# Side-chain replacements in an antibody Fv against the RecR Toprim domain

The target is the Toprim domain of recombination protein RecR from Nitratiruptor sp.

Target sequence: SSLCLVESARDIYVIEESGEYHGLYFVFESLNERILANLKEMIKNNGVQEIIFAFTPSMQSDATMLYIEDQLQEFHLHFTKIAQGVP

Starting Fv, numbered sequentially along each chain: VH: QVQLVQSGAEVKKPGSSVKVSCKASGGTVKFYIVSWVRQAPGQGLEYLGWILPVLGLTKYNEKFKGRVTITADKSTSTAYMELSSLRSEDTAVYYCARLDLEYEPGEEQKLYWGQGTMVTVSS VL: DVVMTQSPLSLPVTLGQPASISCRSSQSLLSFLGSSELYWFQQRPGQSPRRLIYKVSNRASGVPDRFSGSGSGTDFTLKISRVEAEDVGVYYCMQDNHLPATFGQGTKLEIK

Modelled complex:
């Protein structure tokens, strides 16, 4: 299954209104060991095979996505970014 | 908590290179980026690029690609910016800035600045 | 590159009076999630820059509540409700929605 990572719960509403994704969400509102452990647990418990990043484009979010990919190497996941209208 | 100390001022000839260091002390965060920004005298700020030291990954402002190299030495907590083929318009104060990627819910991501390094390019 | 245009470039203000600085981007900073990576920095004389406002309207830690940010799309504003002597310096907007991150030219705030 797929898991969509968002920066805030508000972003879920925006993505749901697009009608393009109706799977699982994880709110990644900060980066720490506890939130990473919770994310790993959700990946295990739901048989997640794909992580979809739905973060606002920025230098910070680019680096954060790379960090998350590094921390989740053990799961052998597919990582994708949600389609964006701005370059 | 984190302090960034940059190397001292430099005077360079056109066509040469300069390498500025940025050493961090304090802090326990493992994941951060170090960015480099410059400010010509009496002018605004201009972004050069960044490095994610844990992975050795860099991104550069295309304007400077080919002339700027950003590196890091994790063992000494030091980042470096090297600018080659110097011209008079490269005269500026060069700043490093560190953004910690690890933070707690509800907390603002911490941003630290170095004190700046004046690089003067004159013939 | 996205051009960030600030006005005014020089802003003399009487102590205790409000100040307003405009920042306009050459491209929209509105992301697909409805947010913008628009920042304001303050640089006091002889000091490194200091982040004042992140993501349009959020005050950074330690920034007095007399500072506020607003705007959307291409038009953004930094306001100081009552200018104090310590506010002297240059103010920059910065965008990080489009590579490379770019800054406005700066607005020099002085006490008349």
């Amino acid at each position: 299954s797929s898991l969509c990572l968002v920066e805030s719960a508000r972003d879920i509403y925006v993505i749901e209104e697009s009608g393009e994704y109706h799977g699982l969400y994880f709110v990644f509102e900060s980066l720490n060991e506890r939130i990473l452990a919770n994310l790993k647990e959700m990946i295990k418990n739901n048989g997640v095979q794909e992580i979809i990043f739905a973060f606002t484009p920025s230098m910070q979010s680019d680096a954060t996505m790379l960090y998350i990919e590094d921390q989740l190497q053990e799961f052998h996941l597919h990582f994708t970014k949600i389609a964006q209208g701005v370059p | 908590q984190v302090q960034l100390v940059q190397s001292g001022a430099e005077v360079k000839k056109p066509g040469s290179s300069v390498k500025v260091s940025c050493k961090a002390s304090g802090g326990t965060v493992k994941f951060y980026i170090v960015s480099w920004v410059r400010q010509a005298p009496g002018q605004g700020l201009e972004y050069l690029g960044w490095i994610l030291p844990v992975l050795g990954l860099t991104k550069y402002n295309e304007k400077f690609k080919g002339r700027v190299t950003i590196t890091a030495d994790k063992s000494t907590s030091t980042a470096y910016m090297e600018l080659s083929s110097l011209r008079s318009e490269d005269t500026a104060v060069y700043y490093c800035a560190r953004l910690d990627l690890e933070y707690e819910p509800g907390e603002e991501q911490k941003l630290y600045w170095g004190q700046g390094t004046m690089v003067t390019v004159s013939s | 590159d996205v051009v960030m245009t600030q006005s005014p470039l020089s802003l003399p203000v009487t102590l205790g009076q409000p100040a307003s600085i405009s920042c306009r981007s050459s491209q929209s900073l509105l992301s697909f999630l409805g947010s913008s990576e628009l920042y304001w920095f303050q640089q006091r004389p002889g000091q490194s820059p200091r982040r004042l406002i992140y993501k349009v309207s959020n005050r950074a830690s330690g920034v007095p509540d007399r500072f506020s940010g607003s705007g959307s799309g291409t038009d953004f504003t930094l306001k100081i409700s009552r200018v104090e002597a310590e506010d002297v310096g240059v103010y920059y907007c910065m965008q990080d929605n489009h590579l490379p991150a770019t800054f406005g030219q700066g607005t020099k705030l002085e006490i008349k």

All structures and binding outcomes described here are computed predictions, not measurements.

## The CDR-L1 and CDR-H3 surfaces

The first candidate carries VL F32L/S35N in CDR-L1, and predicted binding is unchanged from the starting design, which serves as the reference. VL Leu32 meets target Val86, whereas the phenyl ring lies against Ala54, Phe55 and Ile82 (residues without VH or VL are the target's). VL Asn35 preserves the serine's hydrogen bond to Thr56.

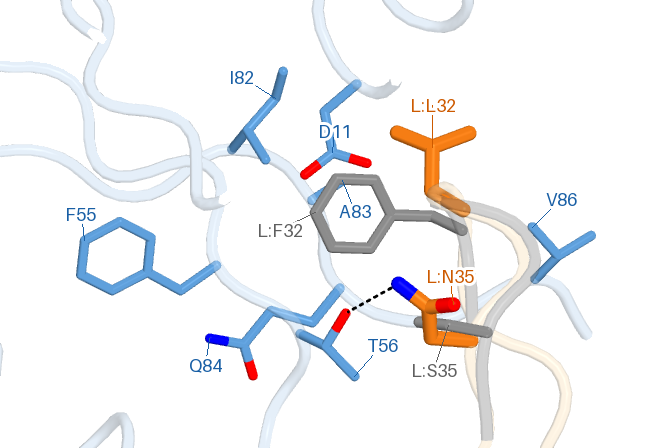
VL F32L/S35N near Phe55, Thr56, Ile82 and Val86, with old side chains gray, new ones orange and target residues blue. Throughout, dashed lines are the polar contacts of just the one model drawn; some don't hold up in repeat predictions, and the text doesn't count them.

VH L101H/VL S31N, in CDR-H3 and CDR-L1, is expected to reduce affinity. The histidine exchanges leucine's nonpolar contact with Ala63 for contacts with Leu31 and Gln60 and a hydrogen bond to Thr64. VL Asn31 settles against Pro57, but VL Leu33 leaves Phe55 and VL Ser35 loses its Thr56 bond. The helix around Ala63 may prefer an aliphatic partner, although neither replacement is tested alone.

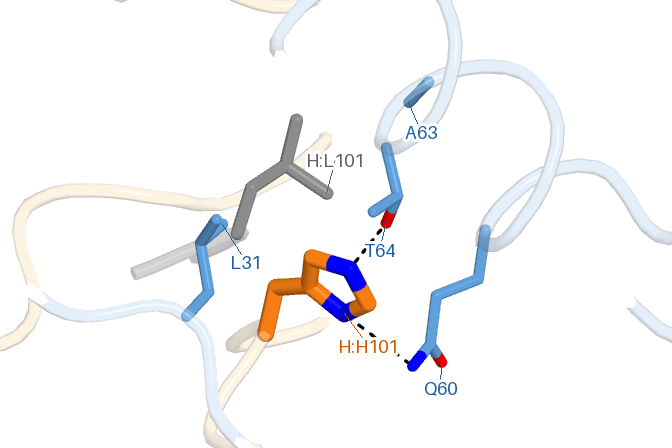
VH L101H with Leu31, Gln60, Ala63 and Thr64.

With VH E104Y/VL K55Y, predicted binding is about the same. VH Tyr104 rests on Asn32 in place of the glutamate's salt bridge to Arg34, while VL Tyr55 in CDR-L2 only grazes Gln60. The salt bridge appears dispensable.

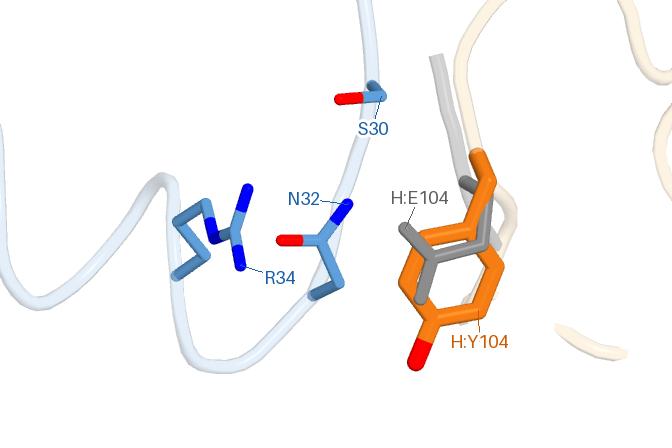
VH E104Y beside Ser30, Asn32 and Arg34.

VH S35D/E104T is expected to be a weaker binder. VH Thr104 makes no lasting contact, and VH Asp35 in CDR-H1 sits against Met59, which the serine only brushes. Since losing the Arg34 bridge is tolerated elsewhere, the likelier cost is a carboxylate beside the nonpolar methionine.

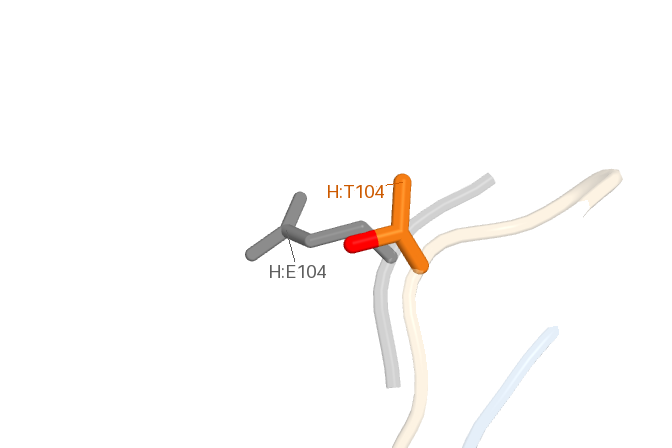
VH E104T, with the old binder superposed on the new pose and no target residue close enough to draw.

VH Y103D/VL F32V leaves predicted binding unchanged. VH Asp103 gives up the ring's packing against Leu31 but keeps the main-chain hydrogen bond to it, adding bonds to the Leu31 backbone and Asn32. VL Val32 loses the phenylalanine's contacts and just reaches Val14. Neither aromatic ring seems essential.

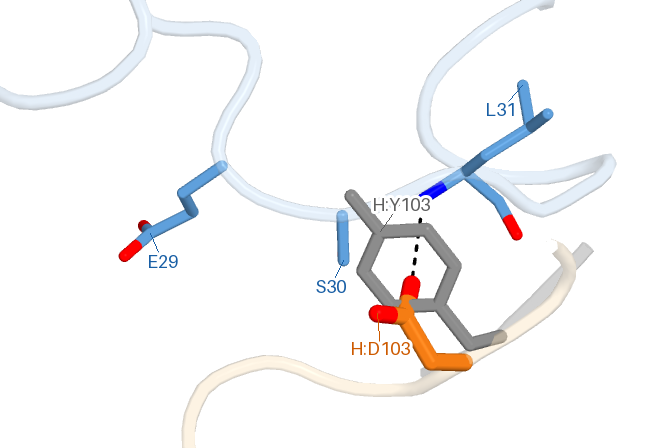
VH Y103D alongside Glu29, Ser30 and Leu31.

For VL F32S/H98F, expected affinity is similar to that of the reference. VL Ser32 replaces hydrophobic contact with hydrogen bonds to the backbone of Ala83 and Gln84, which may compensate. VL position 98, in CDR-L3, has no stable target contact with either side chain.

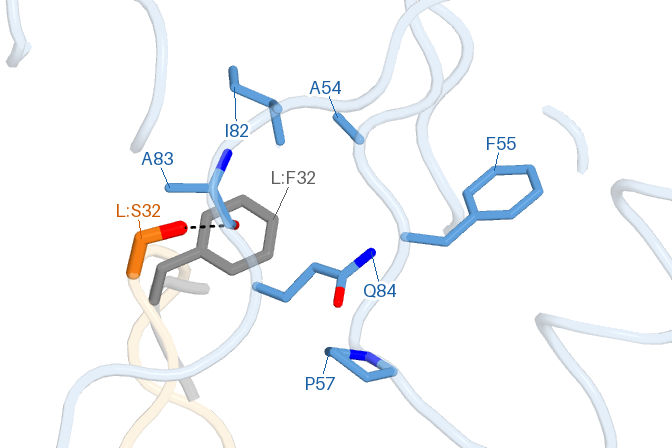
VL F32S with Phe55, Ile82, Ala83 and Gln84.

## The Met59 helix and its flanking loops

The candidate VH S35Y/VL D96R has reduced predicted binding. In the reference, VL Asp96 of CDR-L3 lies against Ser58 and Met59 and accepts a hydrogen bond from the Met59 backbone. A carboxylate suits this spot at the start of a helix, where amide groups are exposed. Arginine loses the bond and makes only glancing contact. VH Tyr35 finds no steady partner, and its bulk may also contribute.

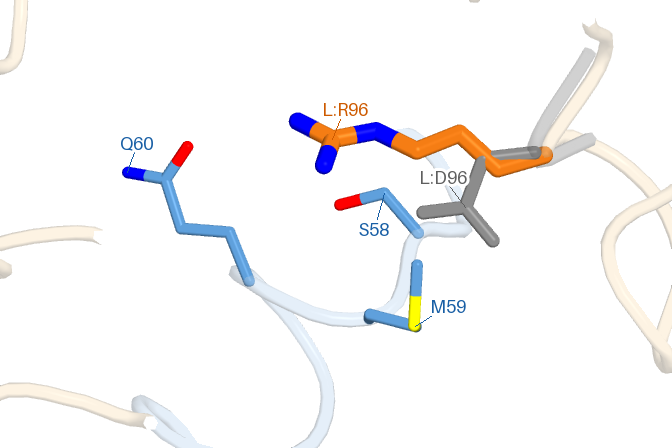
VL D96R facing Ser58, Met59 and Gln60.

In CDR-H3, VH E102L/E104N is expected to reduce affinity. VH Leu102 touches Leu31 and Tyr67 but cannot reproduce the glutamate's hydrogen bond to Tyr67. VH Asn104 bonds to Asn32 instead of pairing with Arg34. Given the earlier tolerance at VH 104, the leucine is the more plausible cause, though this is not isolated.

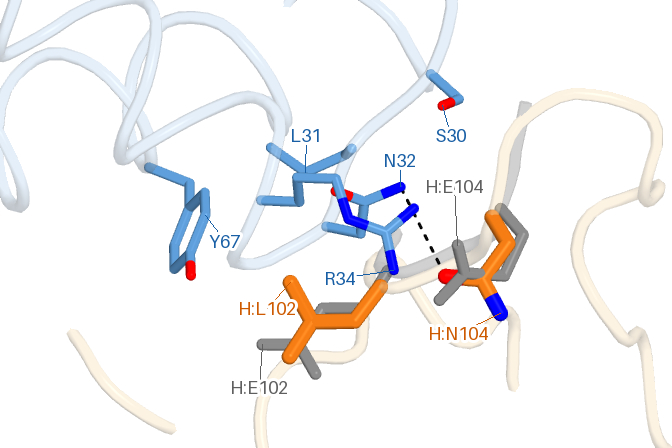
VH E102L/E104N among Leu31, Asn32, Arg34 and Tyr67.

VL F32M/H98V has no clear effect on predicted binding. VL Met32 merely skims Val14 and the Ala83 to Gly85 stretch, and VL Val98 stays unengaged. Both the phenylalanine's packing and the Arg34 salt bridge disappear without evident penalty.

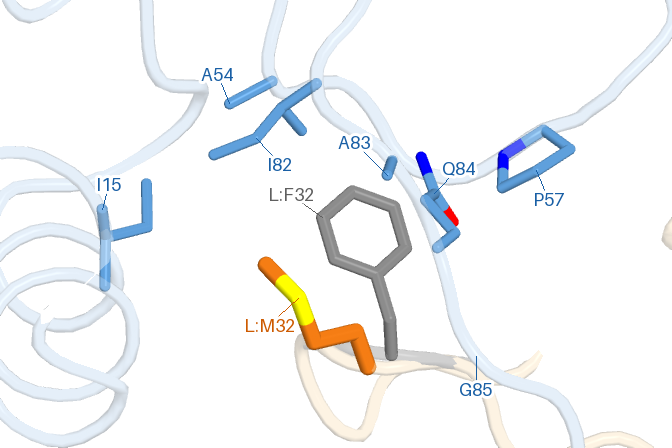
VL F32M near Ile82, Ala83, Gln84 and Gly85.

Combining VH Y103Q/VL D96F gives what is expected to be a weaker binder. VH Gln103 retains the main-chain bond to Leu31, as the tolerated aspartate does. VL Phe96 covers Ser58, Met59 and Gln60 but cannot bond to the Met59 backbone. Both VL 96 variants lose this bond, suggesting that added surface contact does not substitute for it.

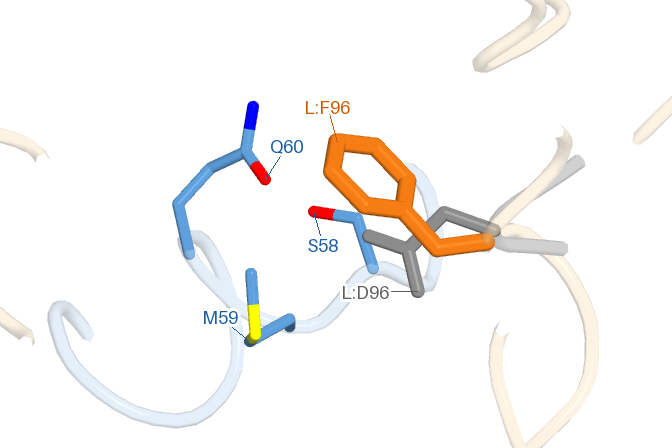
VL D96F against Ser58, Met59 and Gln60.

With VH L52I/L55I in CDR-H2, predicted binding is unchanged. Both isoleucines stay on Leu66; VH Ile52 also reaches Ala63, and VH Ile55 remains beside Asp70. This helix face seems to accept either aliphatic shape.

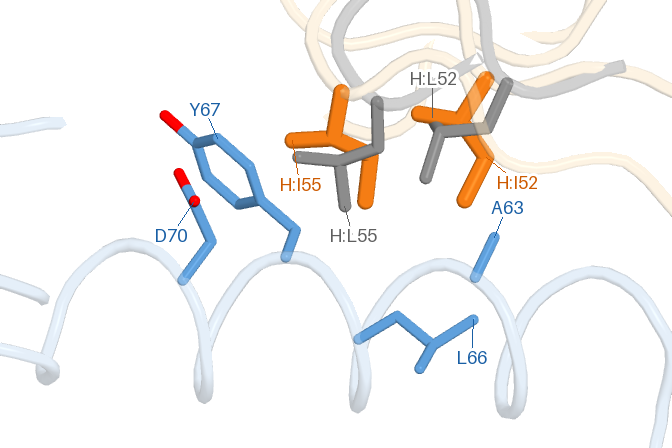
VH L52I/L55I along Ala63, Leu66, Tyr67 and Asp70.

VL S31R/F32R is expected to bind about as well as the reference. VL Arg31 lies along Thr56 and Pro57, bonding to the proline's backbone, while VL Arg32 trades aromatic packing for a salt bridge to Glu20 and a bond to the Ala83 backbone. These gains may be offset as VL Leu33 loses Phe55 and VL Ser35 its Thr56 bond.

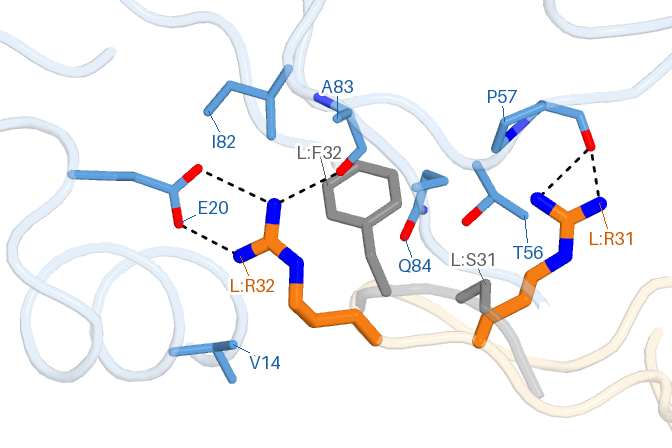
VL S31R/F32R with Glu20, Thr56, Pro57 and Ala83.

## Around Pro57, Gln60 and Leu31

VH Q109S/VL N97L, in CDR-H3 and CDR-L3, improves predicted binding and becomes the reference. Both original residues make only marginal contact. Now VH Ser109 hydrogen-bonds to Gln60, as does VH Tyr103, and VL Leu97 rests on the nonpolar ring of Pro57. Either replacement could account for the gain.

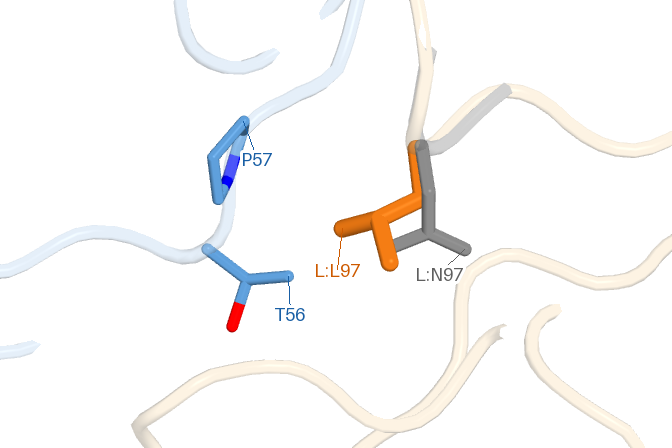
VL N97L beside Thr56 and Pro57.

On this background, VH F31V/VL L97Y is expected to enhance affinity, and it is carried forward as the new reference. VH Val31 in CDR-H1 keeps the phenylalanine's contact with Tyr67 and adds Leu31, while the broader VL Tyr97 spans Thr56 as well as Pro57. The VH Tyr103 backbone also gains a bond to Ser30. Fuller coverage of both target loops is a plausible explanation.

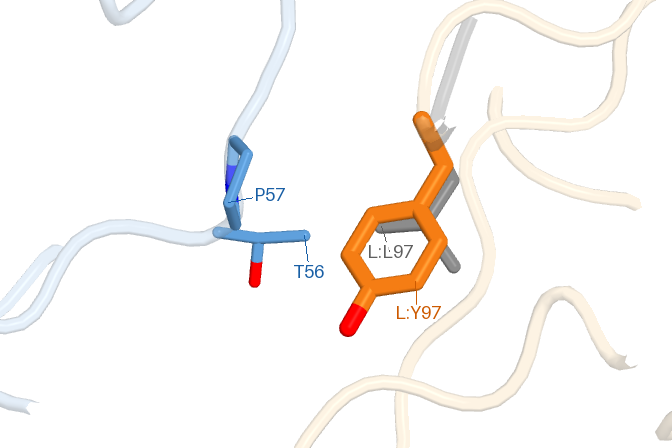
VL L97Y beside Thr56 and Pro57.

VH S109P/VL Y97N leaves predicted binding unchanged. Proline gives up the serine's bond to Gln60, and asparagine scarcely reaches Thr56 and Pro57, although VL Leu33 regains Phe55. The contacts do not readily explain this tolerance, which cautions against treating VH Ser109 or VL Tyr97 as essential.

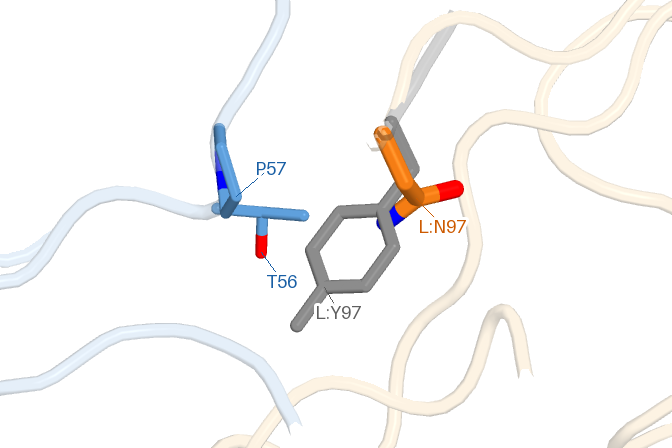
VL Y97N beside Thr56 and Pro57.

For VH I33W/Y103L, predicted binding is reduced. VH Trp33 in CDR-H1 presses against Met59, which isoleucine only brushes in the reference. VH Leu103 keeps the main-chain bonds but loses the tyrosine's Ser30 packing and Gln60 bond, and VH Glu102 comes close to the like-charged target Glu33. Crowding, lost contacts or repulsion could each contribute.

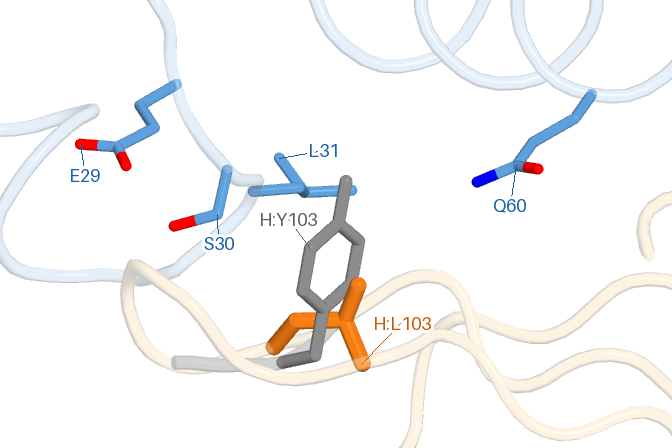
VH Y103L with Glu29, Ser30, Leu31 and Gln60.

VH S109R/VL S35N is expected to match the reference in affinity. The new side chains preserve the hydrogen bonds to Gln60 and Thr56, respectively, and add packing against those partners. VH Tyr103 loses its own Gln60 bond at no apparent net cost.

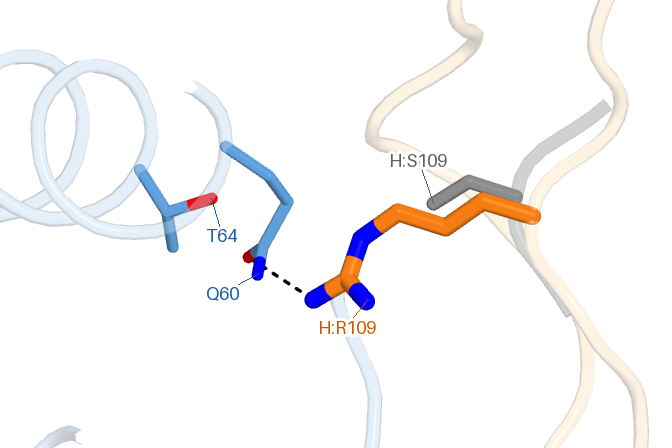
VH S109R near Gln60 and Thr64.

VH L101G/Y103F is expected to be a weaker binder. Glycine removes the side chain that covers Gln60 and Ala63, and phenylalanine lacks the hydroxyl for bonding to Gln60. The main-chain bond to Leu31 moves from VH 103 to VH 101, suggesting a rearranged loop. As with histidine at VH 101, losing leucine's fit against the helix may matter.

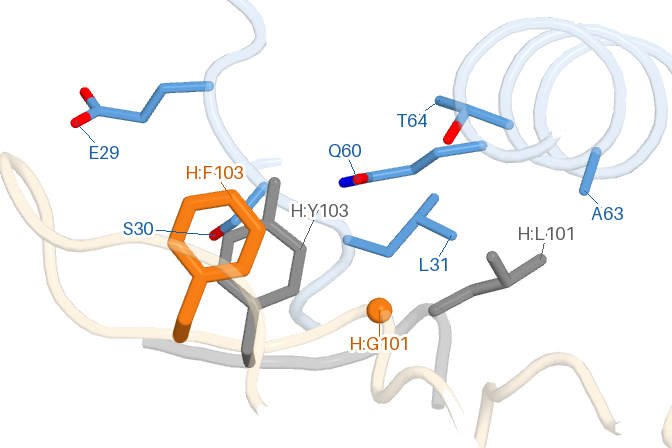
VH L101G/Y103F among Ser30, Leu31, Gln60 and Ala63.

## The interface as a whole

The best design of the series carries VH F31V/Q109S and VL N97Y relative to the start, and its predicted binding is greatly improved over that design.

Its sequence is: VH: QVQLVQSGAEVKKPGSSVKVSCKASGGTVKVYIVSWVRQAPGQGLEYLGWILPVLGLTKYNEKFKGRVTITADKSTSTAYMELSSLRSEDTAVYYCARLDLEYEPGEESKLYWGQGTMVTVSS VL: DVVMTQSPLSLPVTLGQPASISCRSSQSLLSFLGSSELYWFQQRPGQSPRRLIYKVSNRASGVPDRFSGSGSGTDFTLKISRVEAEDVGVYYCMQDYHLPATFGQGTKLEIK

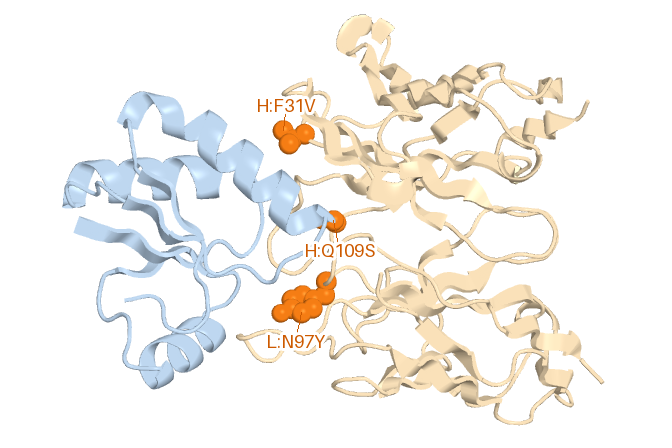
The whole final complex, with the target pale blue, the binder pale orange and side chains that differ from the start as orange spheres.

The predictions favor a largely nonpolar surface against the target helix: aromatic VH Tyr47 and Trp50 at Met59, and leucines at VH 55, 57, 99 and 101 along the stretch from Gln60 to Asp70. They also favor backbone recognition, with VL Asp96 bonding to Met59 and the main chain of VH 103 pairing with Leu31. The improved candidates add a compact hydrophobic residue at VH 31, a hydrogen-bonding one at VH 109 and leucine or tyrosine at VL 97, though the latter two positions accept alternatives.

VL 32 tolerates very different side chains, VL 98 makes no steady contact, and the Arg34 salt bridge appears optional. The predictions disfavor candidates that remove VL Asp96 or VH Leu101, put leucine in place of VH Glu102, or bring bulk to VH 33 or bulk or charge to VH 35 near Met59. Because every candidate pairs two replacements, these single-position preferences remain inferences.